The target is a nucleotidyltransferase domain-containing protein from Synechococcales, possibly a single domain of it.

Target sequence: MAPQSQVAAEPAQIKADAVPEDVDLIVLFGSRAKGTHAPSSDWDIGICFQHDPDQPLRLFELDTLIAPLLGCSSDSIDLVDLEHSSYLLQRVVAEDGRLLFERHPGHYLNYCSRAIRQWADWCRREQKLTHERELLKA

Starting minibinder: MELFPDLPPPARVARLERLARFLLRQVRRQHEDDPRIIAEAERIGDEVEAVIEDPSLDDDEKIRRLEALIERYLALLR

Here is the predicted structure of the unmutated complex.
Amino acid sequence: MAPQSQVAAEPAQIKADAVPEDVDLIVLFGSRAKGTHAPSSDWDIGICFQHDPDQPLRLFELDTLIAPLLGCSSDSIDLVDLEHSSYLLQRVVAEDGRLLFERHPGHYLNYCSRAIRQWADWCRREQKLTHERELLKA
Amino acid sequence: MELFPDLPPPARVARLERLARFLLRQVRRQHEDDPRIIAEAERIGDEVEAVIEDPSLDDDEKIRRLEALIERYLALLR
């Protein structure tokens, strides 16, 4: 029986000058960041980029520009907008993410701090609402 | 909207299908806690599959229908 392939390959080292100018942050998250992935798992890649309302499909275009920087086919990555994702996803990225690129030092740290505070605030609000709903039940 | 107008029609259909699947993933991630939006996104996804699999549609008609469905996804992301 052939040994099961453990994909330990790192994403290709990213050359900063090859990153599109509107991309400010690239983070690996999900099963590959945690080392719990199957060999066929997609690469979960979160980005922060400068939104242009005249380019509503920019994220899809970035899929094809980012994948080669990581040494991946665009069919094998799952690109996520880190600014417009759920509070839970932002917290997962903050907790388990691996920074691949930041245009400005400290950006990822600030993102993580915000994501953790947003999640804590959301949980407090949900706990309060759940308690209030329980008090109103007959 | 007119997406990827420089591609030949079969390649345009393939690219629009890939875009539609991409947008469904984005709606799922952005609105995971809103069952009404998720249900609408899933209905749009079913229509995309129906267009792709309909043998009576030529590529130009598939393009027209897929572009309309993509506009519906974009509305959910706004």

All structures and binding outcomes here are computed predictions, not measurements.

The first candidate changes binder Leu3 to Thr, at a loop position that rests against target Leu57. Computed binding is essentially unchanged. The threonine only grazes Leu57, while binder Met1 moves onto that residue and binder Arg29 reaches target Leu89. These contacts may make up for the shorter side chain, or Leu3 may contribute little. The starting design remains the incumbent.

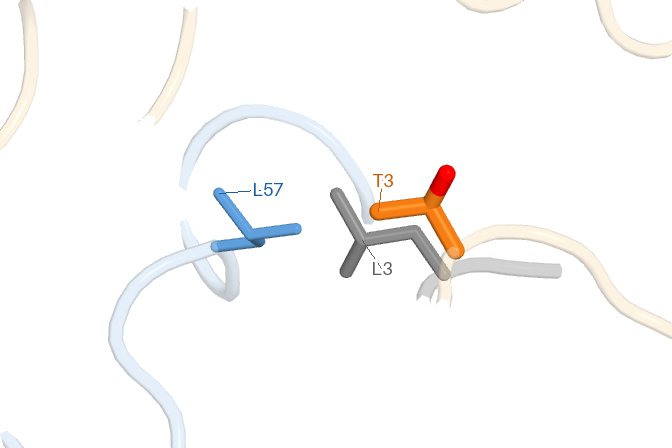
Binder Leu3 to Thr beside target Leu57, with the old side chain gray, the new one orange and target residues blue. Here and below, any dashes link polar atoms that lie close in one sampled model; a bond that most other predictions lack is treated as absent in the text.

Next, binder Leu3 to Trp is paired with Leu19 to Lys. Both leucines touch target Leu57, and Leu19, in the first helix, also meets target Phe60. The result is a large predicted loss, with no reliable placement of the binder. A charge against this hydrophobic patch is a plausible cause, but the bulky tryptophan could also be responsible.

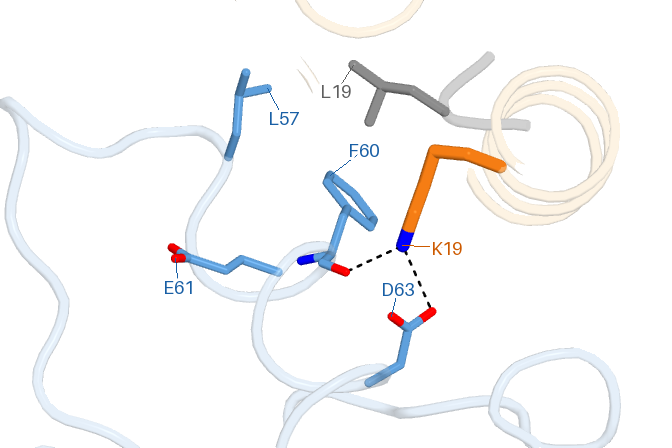
Binder Leu19 to Lys, with target Leu57, Phe60, Glu61 and Asp63.

Binder Leu3 to Pro again alters the loop residue lying on target Leu57. This candidate is level with the incumbent by the score and is not kept. Proline holds the contact and binder Met1 joins it, while binder Arg18 loses its hydrogen bond to target Ser74. Position 3 appears tolerant of modestly sized, uncharged side chains.

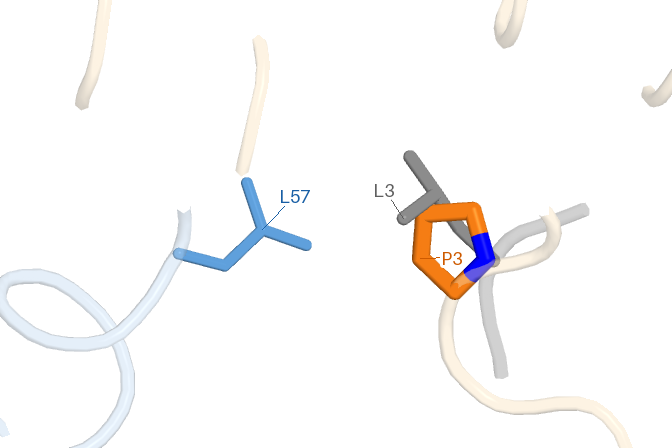
Binder Leu3 to Pro, next to target Leu57.

Binder Phe4 to Glu replaces the neighboring loop residue, whose ring lies against target Phe60. Computed binding goes down, and the model cannot settle on a bound arrangement. A carboxylate is costly to take out of water and is probably a poor substitute for ring-to-ring packing.

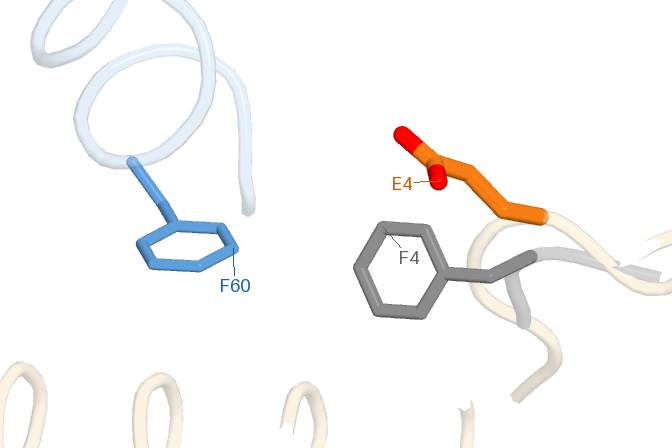
Binder Phe4 to Glu, alongside target Phe60.

In the first helix, binder Arg15 to Ala shortens another side chain that touches target Phe60. The candidate is a poorer predicted binder, with no dependable docking geometry from which to read contacts. Arginine can lay its long chain and flat charged tip over an aromatic ring, and alanine presumably lacks the reach.

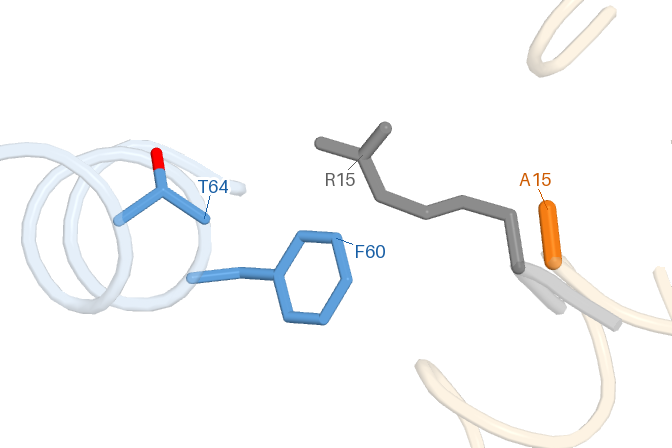
Binder Arg15 to Ala, with target Phe60 and Thr64.

One helical turn along, binder Leu19 to Ala trims the side chain that contacts target Leu57 and Phe60. This brings a predicted gain, and the candidate becomes the incumbent. Ala19 touches only Phe60, but binder Phe4 and Leu23 now reach Leu57, and binder Leu74 sits against target Pro56. The smaller residue seems to let the surrounding hydrophobic groups settle around the target's loop.

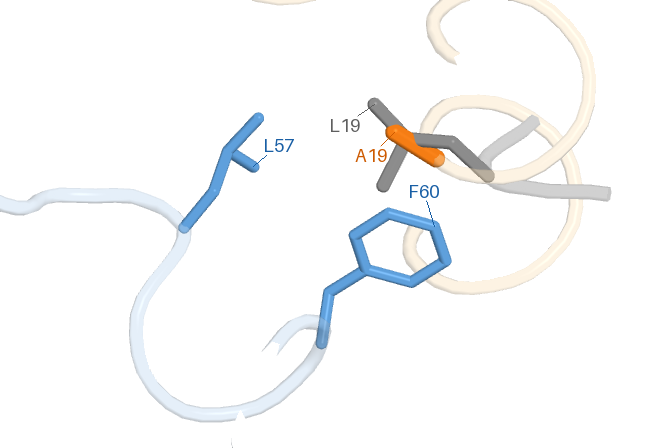
Binder Leu19 to Ala, with target Leu57 and Phe60.

On the Ala19 background, binder Arg15 to Met exchanges the charged residue on target Phe60 for a flexible, nonpolar one. It is inferior by the score. Methionine still meets Phe60, and binder Gln30 adds a hydrogen bond to the backbone of target His84, so the contacts do not explain the drop. Since alanine also falls short, arginine's charge or flat tip may matter.

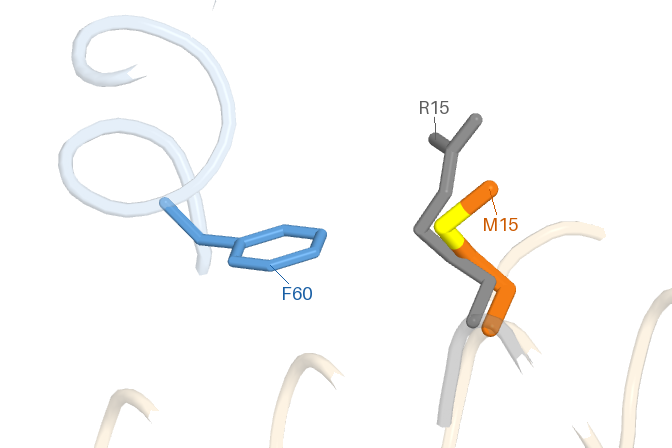
Binder Arg15 to Met, beside target Phe60.

Binder Leu74 to Arg changes the third helix where it leans on target Pro56. Computed binding falls. The arginine keeps that packing and adds a hydrogen bond to the Pro56 backbone, so no lost contact accounts for the result. A charge may be unwelcome here, or leucine may better support the binder's own fold.

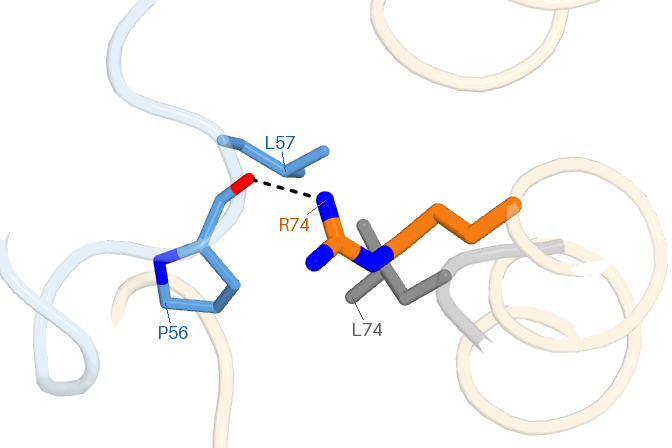
Binder Leu74 to Arg, with target Pro56 and Leu57.

The next candidate combines binder Phe22 to Leu with Glu32 to Arg. Phe22, in the first helix, lies across target Leu59 and Phe60, while Glu32, in the loop beyond, only brushes target Ser86 and Leu88. The pair is a far poorer predicted binder and has no trustworthy bound position. Losing the ring from the hydrophobic patch is a reasonable suspect, though its effect cannot be separated from the charge reversal.

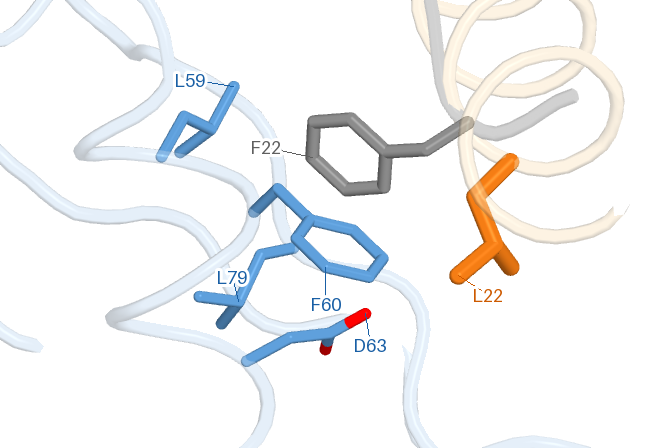
Binder Phe22 to Leu, with target Leu59, Phe60, Asp63 and Leu79.

Binder Glu32 to Met removes the charge from the residue skimming target Ser86 and Leu88. There is no appreciable predicted change, and the incumbent stays. Methionine makes only a glancing contact with Leu88, which suggests that this position lies too near the rim to gain from hydrophobic character.

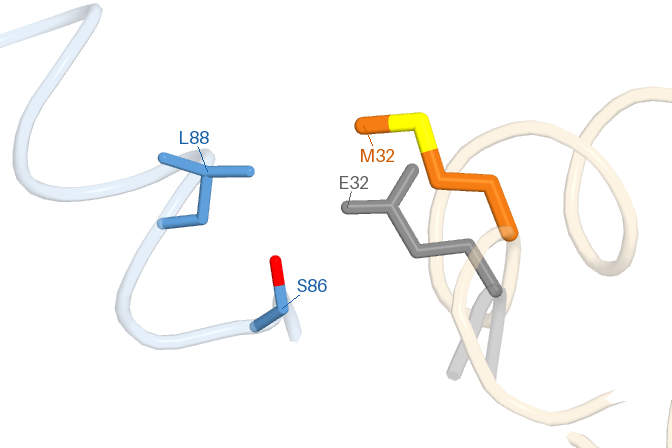
Binder Glu32 to Met, near target Ser86 and Leu88.

Binder Arg29 to Tyr replaces a residue in the first helix that forms salt bridges with target Asp44 and Asp78 and rests on target Val80. Computed binding goes up, and the mutation is carried forward. Tyr29 hydrogen-bonds to Asp78 and packs against the target's Asp78, Val80 and Leu89, while its backbone bonds to that of target Ser86. A ring tipped with a hydroxyl apparently suits this partly hydrophobic, partly acidic site well enough to outweigh the salt bridges.

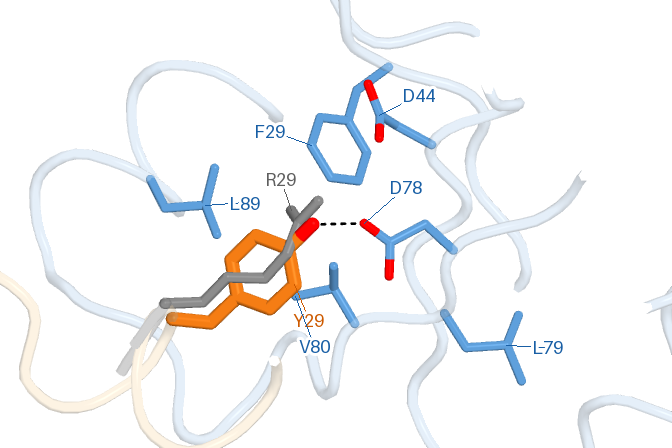
Binder Arg29 to Tyr, with target Phe29, Asp44, Asp78, Leu79, Val80 and Leu89.

Binder Phe4 to Trp comes together with Arg28 to Gly. Phe4 by now touches target Leu57 and Phe60, whereas Arg28, in the first helix, has no lasting target contact. The candidate is superior by the score, and both mutations enter the incumbent. Trp4 keeps the hydrophobic contacts and adds a hydrogen bond to target Glu61, which an indole NH can supply and a phenyl ring cannot. Gly28 stays clear of the target. The new bond is an attractive explanation, but neither mutation is tested alone.

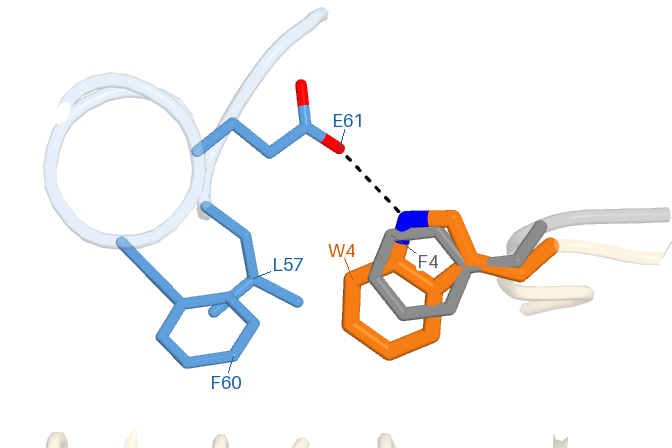
Binder Phe4 to Trp, with target Leu57, Phe60 and Glu61.

Binder Gln26 to Lys and Tyr29 to Trp alter the first helix where it meets the target's strand. Gln26 hydrogen-bonds to the backbone of target Leu79, and Tyr29 engages target Asp78, Val80, Ser86 and Leu89. Computed binding drops sharply. Lys26 finds no stable partner, Trp29 retains only Val80, and binder Glu32 loses the hydrogen bond and packing it has with Ser86 in the incumbent. The polar network probably depends on exact geometry, though either mutation could be what disrupts it.

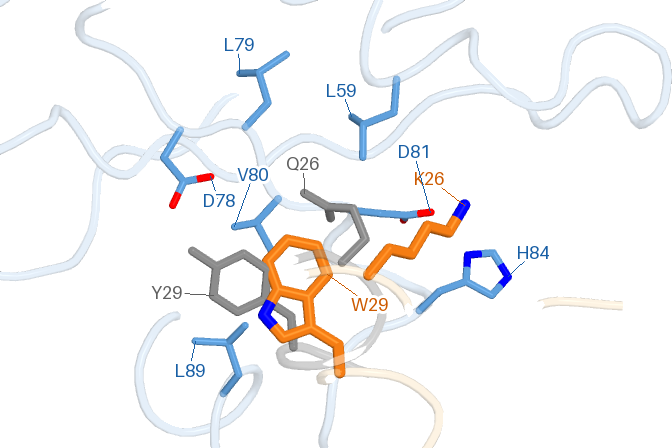
Binder Tyr29 to Trp and Gln26 to Lys, with target Leu59, Asp78, Leu79, Val80, Asp81, His84 and Leu89.

Binder Arg18 to Glu and Ala19 to Gly change adjacent helix residues that both touch target Phe60. The outcome is a predicted loss. Glu18 still lies on the ring, Gly19 hardly reaches it, and binder Arg78 picks up packing and a backbone hydrogen bond at target His84. Glycine may weaken both the contact and the helix, and glutamate may be repelled by nearby target Asp75, but their shares are unknown.

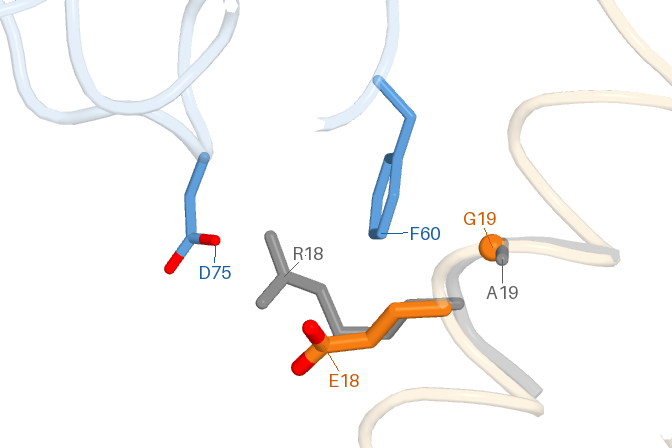
Binder Arg18 to Glu and Ala19 to Gly, with target Phe60 and Asp75.

Binder Tyr29 to Leu puts an aliphatic side chain in place of the ring that bonds to target Asp78 and covers target Val80 and Leu89. It is far inferior by the score. Leucine preserves the Val80 and Leu89 packing and the backbone bond to target Ser86, but loses Asp78 entirely. Binder Arg25 gains packing on Asp78, and binder Gln26 on target Leu59, without making up the difference. Hydrophobic contact alone seems insufficient, pointing to the value of tyrosine's ring and hydroxyl together.

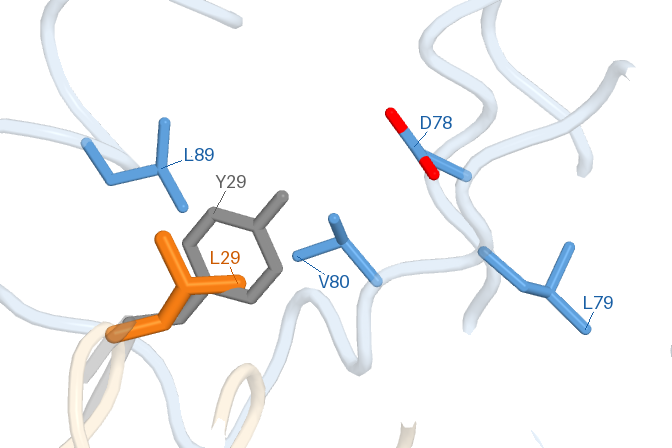
Binder Tyr29 to Leu, with target Asp78, Leu79, Val80 and Leu89.

Binder Leu74 to Glu places an acid at the third-helix position touching target Pro56. Computed binding goes down. The Pro56 contact survives, so the contacts alone give no reason. With both charges now faring worse than leucine, this position likely prefers a nonpolar residue.

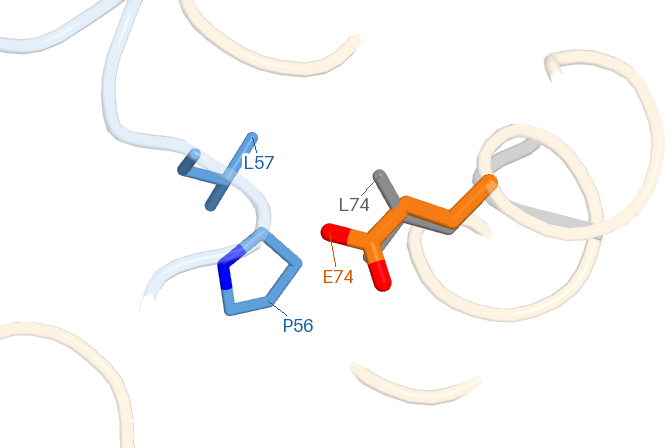
Binder Leu74 to Glu, with target Pro56 and Leu57.

Binder Ala19 to Asn introduces an amide where a methyl group meets target Phe60. A large predicted loss follows, and the binder can no longer be placed with confidence. Asparagine is larger, polar and a weaker helix former, all plausible handicaps in what appears to be a tight hydrophobic space.

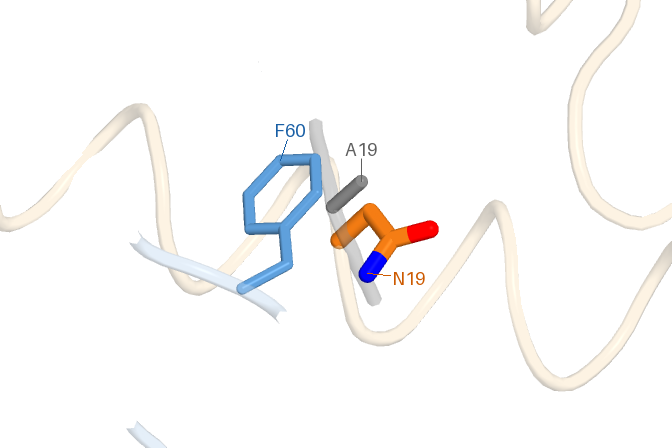
Binder Ala19 to Asn, against target Phe60.

The best design carries Phe4 to Trp, Leu19 to Ala, Arg28 to Gly and Arg29 to Tyr. It is a far better predicted binder than the starting design, and its interface is modelled with confidence.

Final minibinder: MELWPDLPPPARVARLERAARFLLRQVGYQHEDDPRIIAEAERIGDEVEAVIEDPSLDDDEKIRRLEALIERYLALLR

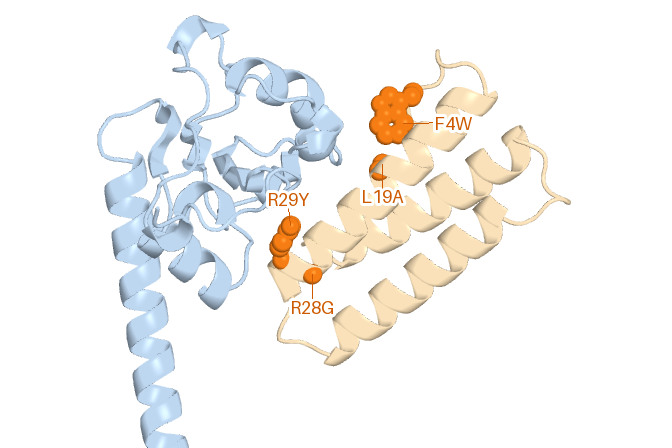
The whole final complex, with the target pale blue, the binder pale orange and side chains that differ from the start as orange spheres.

The predictions favor a binder that closely surrounds the hydrophobic patch of target Leu57, Leu59 and Phe60. Binder position 4 suits an aromatic residue, with tryptophan also reaching target Glu61, and position 19 does best with small, nonpolar alanine. Arginine is preferred at binder position 15, over Phe60, and leucine at 74, against target Pro56. Binder Arg18, Phe22 and Leu23 complete this packing, although none is tested alone.

Along the target's strand, the predictions favor tyrosine at binder position 29, bonding to target Asp78 while covering target Val80 and Leu89. It is supported by the salt bridge from binder Arg25 to Asp78 and the hydrogen bond from binder Gln26 to the target's Leu79 backbone. Binder positions 3 and 32 tolerate some variation. The changes to avoid, by these predictions, are an acid at binder position 4, bulk or polarity at 19, either charge at 74, and a purely aliphatic side chain at 29.